Engineer: How does a nanobody grip a surface where hydrophobic patches lie among charged side chains? The target is a glutaredoxin from Raineyella: MLGGMTSSKRLAAPDLAVVTIVESEACHVCAEANTVLADLGGEFPLAVERIDARSREGAALLQELRAAMTPLVLLDGAYVSSGRLSRRRLRRLLRARTREAA

The starting nanobody, numbered sequentially rather than by an antibody scheme, is: EVQLVESGGGLVQPGGSLTLSCAASGSISSFYGLAWYRQAPGKKRELVAGIISGRITFYMDSVKGRFTISRDNAKNSVYLQMNSLRAEDTAVYYCTAAEIDLEIDEILRYWGQGTLVTVSS

Folding the sequences together gives this model.
């Protein structure tokens, strides 16, 4: 139940979040991370920027952040994880982001 | 703590150009992602452009081809070049950076005070 007043402003999406994922082909953990991102994209407005780990930009990010494994995930440019992406943790960060924006 | 200060806003005619600047009190090299948001009167704040690691850029659809974001770590600054300005670009423009506080596992976003851009004939 959406409440008695049914205000369209209550349903307005929060600011679009930008998730950056540096990923490799044939990477099982990367595929899992993309499933997490797809699911959370249904809960939060997300723009997902995908970068190949072999590209100049991807390799530089991995080196600068000292990421030992793909996928490397950032939220709004801030480091989230390297390797297996936790759905629970990313959801928590996105909720906190939404409350801050309000 | 990092403080961000925007400048370069002003009144400009449709079709004109402006360059917005954002200076940081701390080193912007400690942030991998920087962005510009804008807020028009009565509207929600919206992402305009972002830059990650100095080269990976993204833009909202309505500004693609007209706006260019860049950063210069040596000058401790991020820029937004705005060309072919339209009335709908009228807004307060905010520079922002973000990091994750690992102690509380929360995103920390830093916002400037904003600089007003008015596009009017």
């Amino acid at each position: 139940m959406l409440g008695g007043m049914t205000s369209s402003k209550r349903l307005a999406a929060p600011d679009l979040a930008v998730v950056t994922i540096v990923e490799s082909e044939a990477c099982h953990v990367c595929a899992e991370a993309n499933t997490v991102l797809a699911d959370l994209g249904g809960e939060f407005p997300l723009a997902v920027e995908r970068i190949d780990a072999r590209s100049r930009e991807g390799a530089a990010l991995l080196q600068e952040l000292r990421a030992a494994m793909t996928p490397l995930v950032l939220l709004d440019g801030a480091y989230v994880s390297s390797g297996r992406l936790s759905r629970r943790r990313l959801r928590r960060l996105l909720r906190a982001r939404t409350r801050e924006a309000a | 703590e990092v403080q961000l200060v925007e400048s370069g806003g002003g009144l400009v005619q449709p079709g004109g150009s402006l360059t917005l600047s954002c200076a940081a009190s701390g080193s912007i090299s400690s942030f991998y992602g920087l962005a510009w948001y804008r807020q028009a009167p009565g509207k929600k704040r919206e992402l305009v452009a972002g830059i990650i690691s100095g080269r990976i850029t993204f833009y909202m659809d309505s500004v693609k081809g007209r706006f260019t974001i860049s950063r210069d770590n040596a000058k401790n600054s991020v820029y937004l070049q705005m060309n072919s300005l339209r009335a709908e670009d009228t807004a307060v423009y905010y520079c922002t950076a973000a990091e994750i506080d690992l102690e509380i596992d929360e995103i920390l976003r830093y916002w400037g005070q904003g600089t007003l851009v008015t596009v009017s004939s």

Analyst: Every structure and binding effect here is computed, not measured.

Engineer: Binder Asp105 in CDR3 forms salt bridges with target Arg89 and Arg92. Is the D105E variant a worse binder than the start?

Analyst: No, it is predicted to be equivalent, so the start remains the current lead. Glutamate keeps both bridges, suggesting that either length serves.

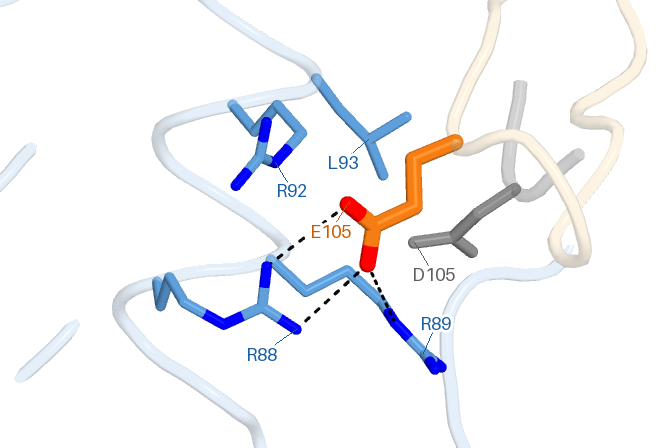
D105E, with the old side chain gray, the new one orange, and target residues including Arg89 and Arg92 blue. Throughout, dashed lines are the polar contacts of just the one model drawn; some don't hold up in repeat predictions, and the text doesn't count them.

Engineer: Binder Gly33 in CDR1 grazes target Asp76 and Gly77. Does G33P hurt binding?

Analyst: Yes, predicted binding suffers, and no reliable pose emerges. Proline may restrict the backbone or crowd the target's loop.

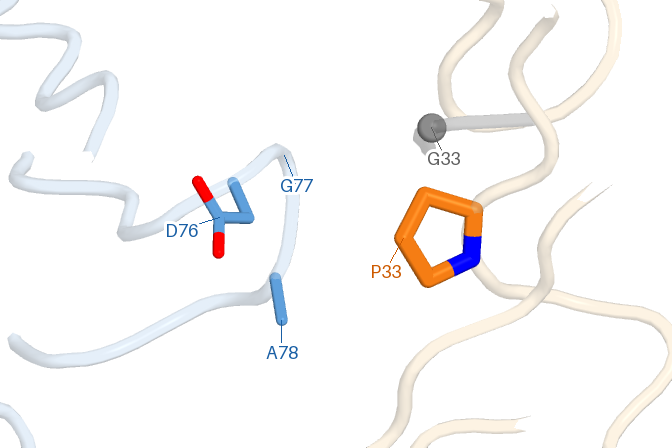
G33P beside target Asp76, Gly77 and Ala78.

Engineer: Binder Tyr32 rests on target Glu64 and Leu65, hydrogen bonding to the Glu64 backbone, while Phe58 in CDR2 covers target Val18. Tell me whether Y32R with F58L gains or loses affinity.

Analyst: It loses a great deal of predicted affinity. The pose is uncertain, and neither replacement can be blamed separately.

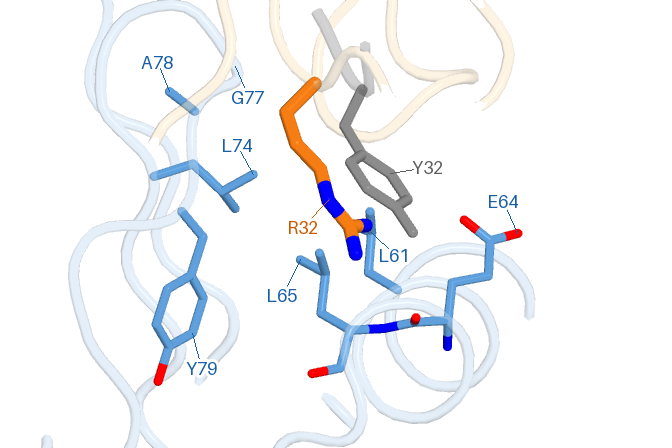
Y32R laid onto the earlier pose, near target Glu64 and Leu65.

Engineer: Y32Q changes only that tyrosine. Is this variant predicted to bind more strongly?

Analyst: No, it appears to bind far more weakly, with no dependable pose. The current lead probably relies on the tyrosine's packing or hydrogen bond.

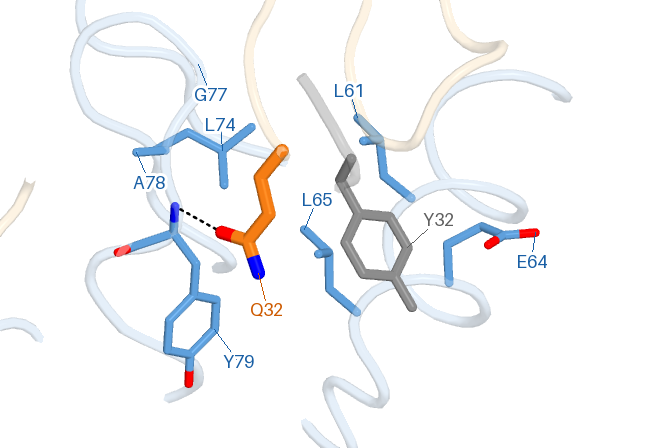
Y32Q near target Glu64 and Leu65.

Engineer: Arg109 in the binder's CDR3 pairs with target Asp76 and contacts Glu100, but lies near the like charge of Arg97. Is R109W worse than the current lead?

Analyst: Yes, it is predicted to be worse. Its placement is unclear, but losing the salt bridge may outweigh any relief from repulsion.

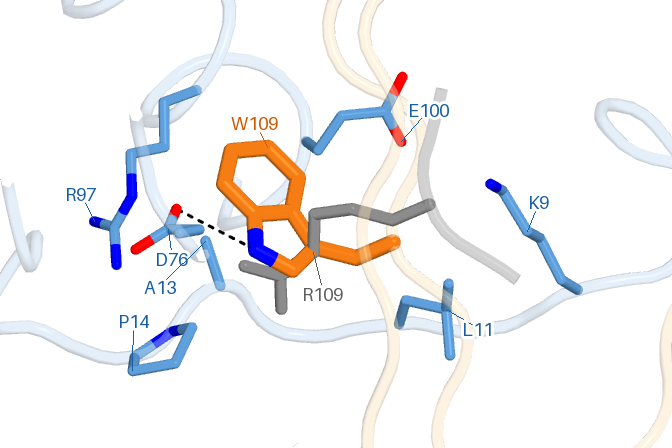
R109W among target Asp76, Arg97 and Glu100.

Engineer: In CDR2, Ile56 lies against target Ile51 and Glu57, and Phe58 against target Val18. Does I56N with F58K hurt binding?

Analyst: Yes, computed binding weakens, without a trustworthy pose. Polar side chains may suit this hydrophobic patch poorly, though their effects are not separated.

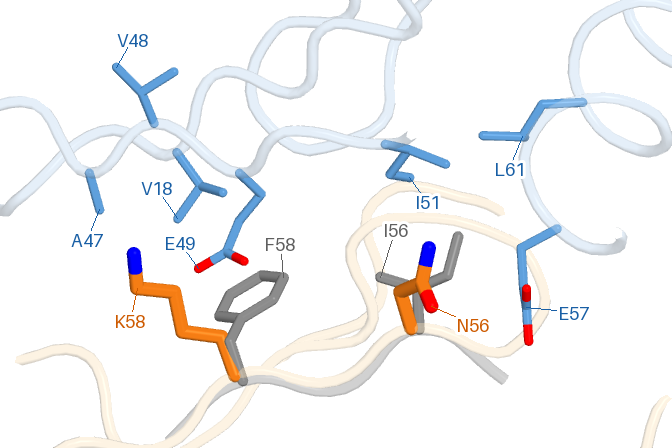
I56N and F58K laid onto the earlier pose, near target Val18, Ile51 and Glu57.

Engineer: Ala98 in CDR3 only brushes target Asp76 and Ala78. Does A98V gain or lose affinity?

Analyst: It gains predicted affinity and becomes the current lead. Valine presses against both residues, probably filling a gap. The pose shifts: binder Phe31 meets target Leu65 and Tyr79, forming a backbone hydrogen bond with the latter, while binder Tyr32 leaves Leu65 and binder Ser53 leaves target Leu61.

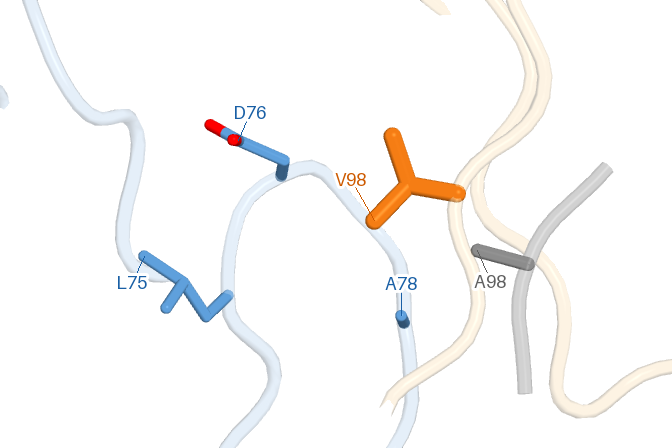
A98V beside target Leu75, Asp76 and Ala78.

Engineer: Binder Gly33 skims the target from Asp76 to Ala78, and Ile52 in CDR2 contacts target Thr20, Leu61 and Gly77. Is G33H with I52M predicted to bind more strongly?

Analyst: No, it appears weaker. Histidine hydrogen bonds to the backbone of target Gly77, and methionine trades Thr20 and Leu61 for target Leu74. Binder Phe31 also loses target Tyr79, so the pair may disrupt more than it adds.

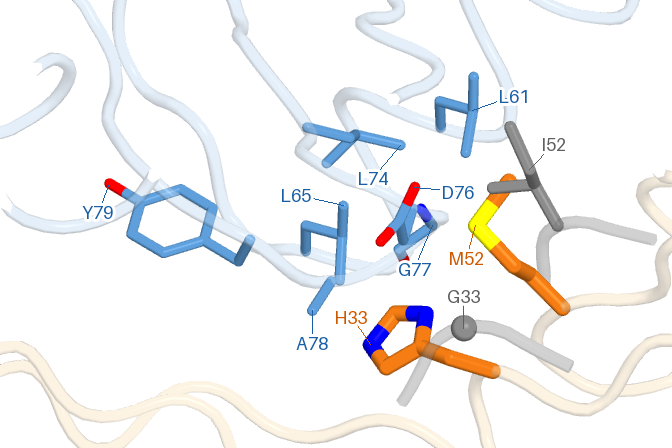
G33H and I52M near target Leu61, Leu74 and Gly77.

Engineer: Binder Phe58 still covers target Val18. Is the F58Y variant a worse binder?

Analyst: No, it is predicted to be better, and becomes the current lead. Tyrosine covers the same valine, so the contacts do not explain the gain.

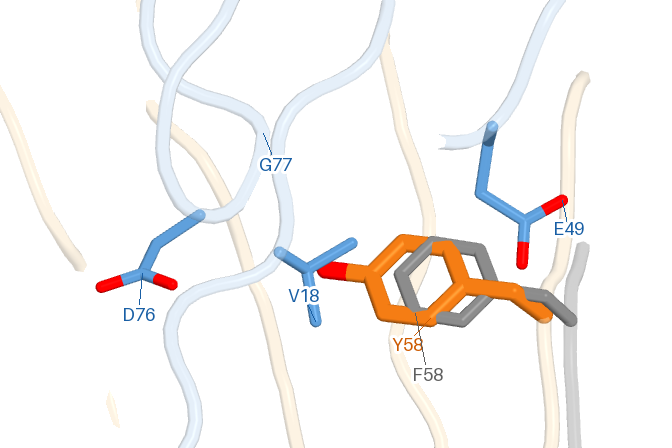
F58Y near target Val18 and Glu49.

Engineer: Ser53 in CDR2 hydrogen bonds to target Glu64. Does S53N hurt binding?

Analyst: Yes, modelled binding weakens. Asparagine keeps the bond and adds packing there, but binder Val98 loses target Ala78. The extra bulk may nudge the binder out of place.

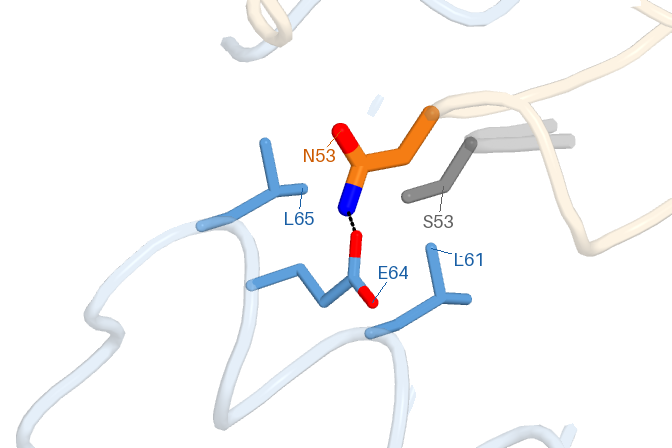
S53N beside target Leu61, Glu64 and Leu65.

Engineer: Binder Gly33 still skims the target around Gly77, and binder Arg109 now bridges to target Asp76 and Glu100. Tell me whether G33Y with R109N gains or loses affinity.

Analyst: Predicted affinity falls sharply, leaving no reliable pose. Crowding and lost salt bridges could both contribute.

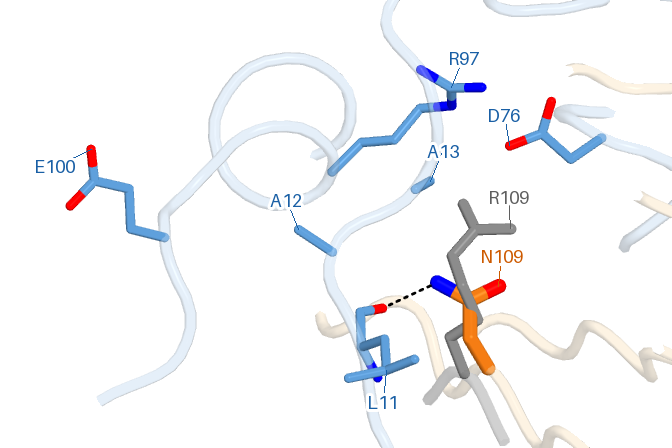
R109N among target Asp76, Arg97 and Glu100.

Engineer: Binder Tyr32 now makes only glancing contact with target Gly77 and Ala78. Is Y32R alone predicted to bind more strongly?

Analyst: No, it appears to bind more weakly. Arginine reaches target Leu65, but binder Phe31 loses its hold on target Leu65 and Tyr79, which may be the greater cost.

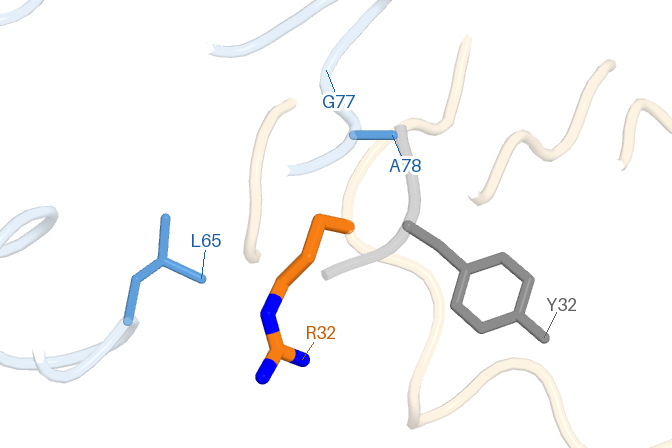
Y32R near target Leu65, Gly77 and Ala78.

Engineer: Phe31 in CDR1 holds those two target residues in the current lead. Is F31P worse at binding?

Analyst: Yes, it is predicted to be worse. Proline touches target Leu65 and Ala78 but loses the packing and backbone bond to Tyr79, perhaps because it lacks both an aromatic ring and an amide hydrogen.

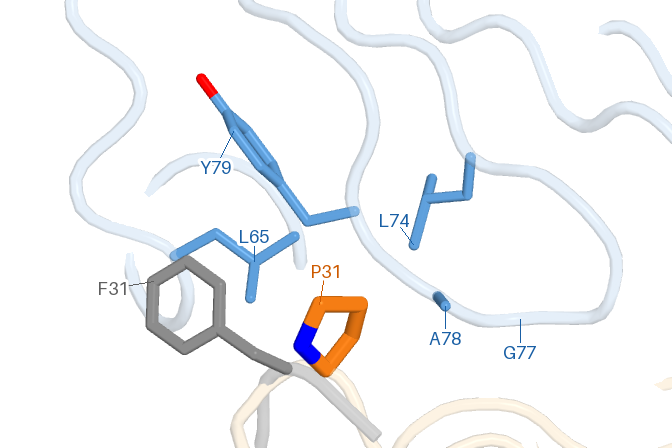
F31P near target Leu65, Ala78 and Tyr79.

Engineer: Binder Tyr32 remains lightly engaged, and Ile107 in CDR3 rests on target Leu93 and Arg97. Does Y32E with I107Y hurt binding?

Analyst: No, it is predicted to help, and both replacements enter the current lead. The new tyrosine lies against target Leu75, Asp76, Ala96, Arg97 and Glu100 and hydrogen bonds to Asp76, while the glutamate meets target Leu65. As the pose shifts, binder Gly33 gains a backbone bond to target Gly77 and binder Phe31 releases target Tyr79. The tyrosine's broad contact may explain the gain, but this pair cannot establish that.

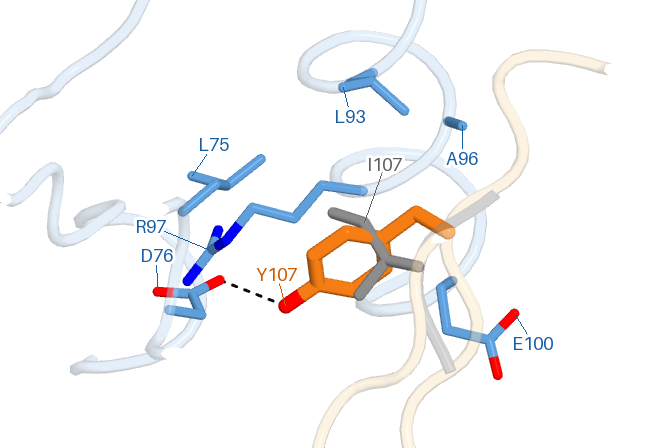
I107Y among target Leu75, Asp76, Ala96, Arg97 and Glu100.

Engineer: Y107I takes that tyrosine from its site by target Asp76 while keeping binder Glu32. Does affinity rise or fall?

Analyst: Computed affinity falls steeply, and the pose becomes uncertain. This points to Tyr107 as the source of the preceding gain, with no evidence that Glu32 helps alone.

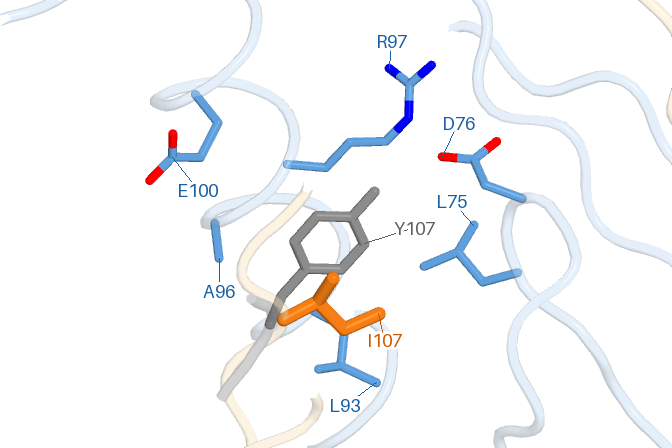
Y107I near target Leu75, Asp76 and Arg97.

Engineer: Binder Tyr58 sits on target Val18. Is the reversal Y58F predicted to bind more strongly?

Analyst: No, it appears weaker. Phenylalanine still meets Val18, so the hydroxyl again seems useful for a reason the contacts do not reveal.

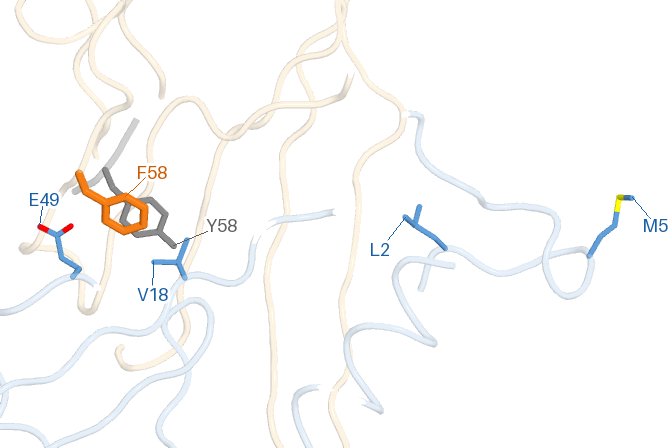
Y58F near target Val18 and Glu49.

Engineer: Glu106 in CDR3 forms a salt bridge with target Arg99. Is E106Y worse than the current lead?

Analyst: Yes, predicted binding is worse. Tyrosine only grazes target Leu93, probably a poor exchange for the charge pair, and binder Val98 loses target Asp76.

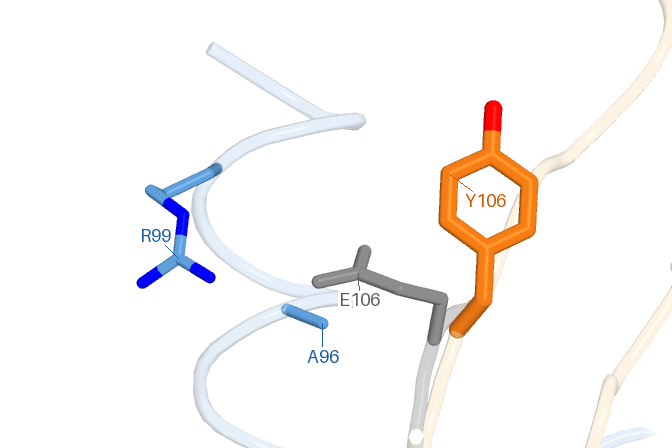
E106Y beside target Ala96 and Arg99.

Engineer: Which design is best overall?

Analyst: The one carrying Y32E, F58Y, A98V and I107Y. It is predicted to bind far better than the start, with moderate confidence in its interface. Its sequence is: EVQLVESGGGLVQPGGSLTLSCAASGSISSFEGLAWYRQAPGKKRELVAGIISGRITYYMDSVKGRFTISRDNAKNSVYLQMNSLRAEDTAVYYCTAVEIDLEIDEYLRYWGQGTLVTVSS

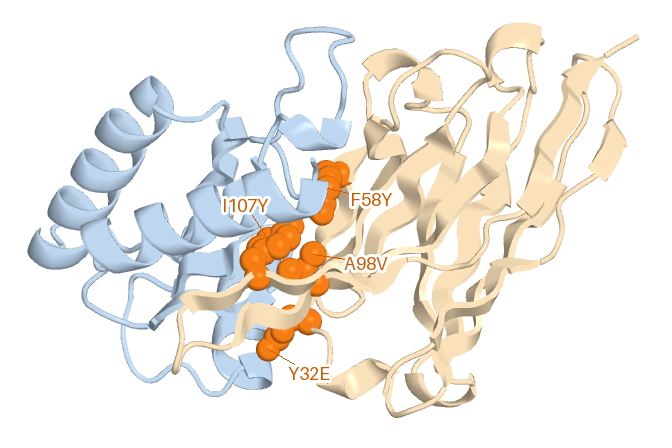
The final complex, with the target pale blue, the binder pale orange and side chains that differ from the start as orange spheres.

Engineer: What does this target want from a binder?

Analyst: The predictions favor close packing supported by charge pairs. On the binder, that means tyrosine at 107 to pack and hydrogen bond at target Asp76, valine at 98 against target Asp76 and Ala78, and tyrosine at 58 over target Val18. Binder Ile52, Ile56, Ile100 and Leu102 add hydrophobic contact, though none is varied alone. The favored charges are an acid at 105 for target Arg89 and Arg92, glutamate at 106 for target Arg99, and arginine at 109 for target Asp76.

Small residues fare best at binder positions 33 and 53. The predictions disfavor proline at 31 or 33, aromatics in place of the salt bridges at 106 and 109, and the polar pair at 56 and 58. Position 32 needs care: arginine and glutamine fare poorly, and glutamate is supported only alongside Tyr107.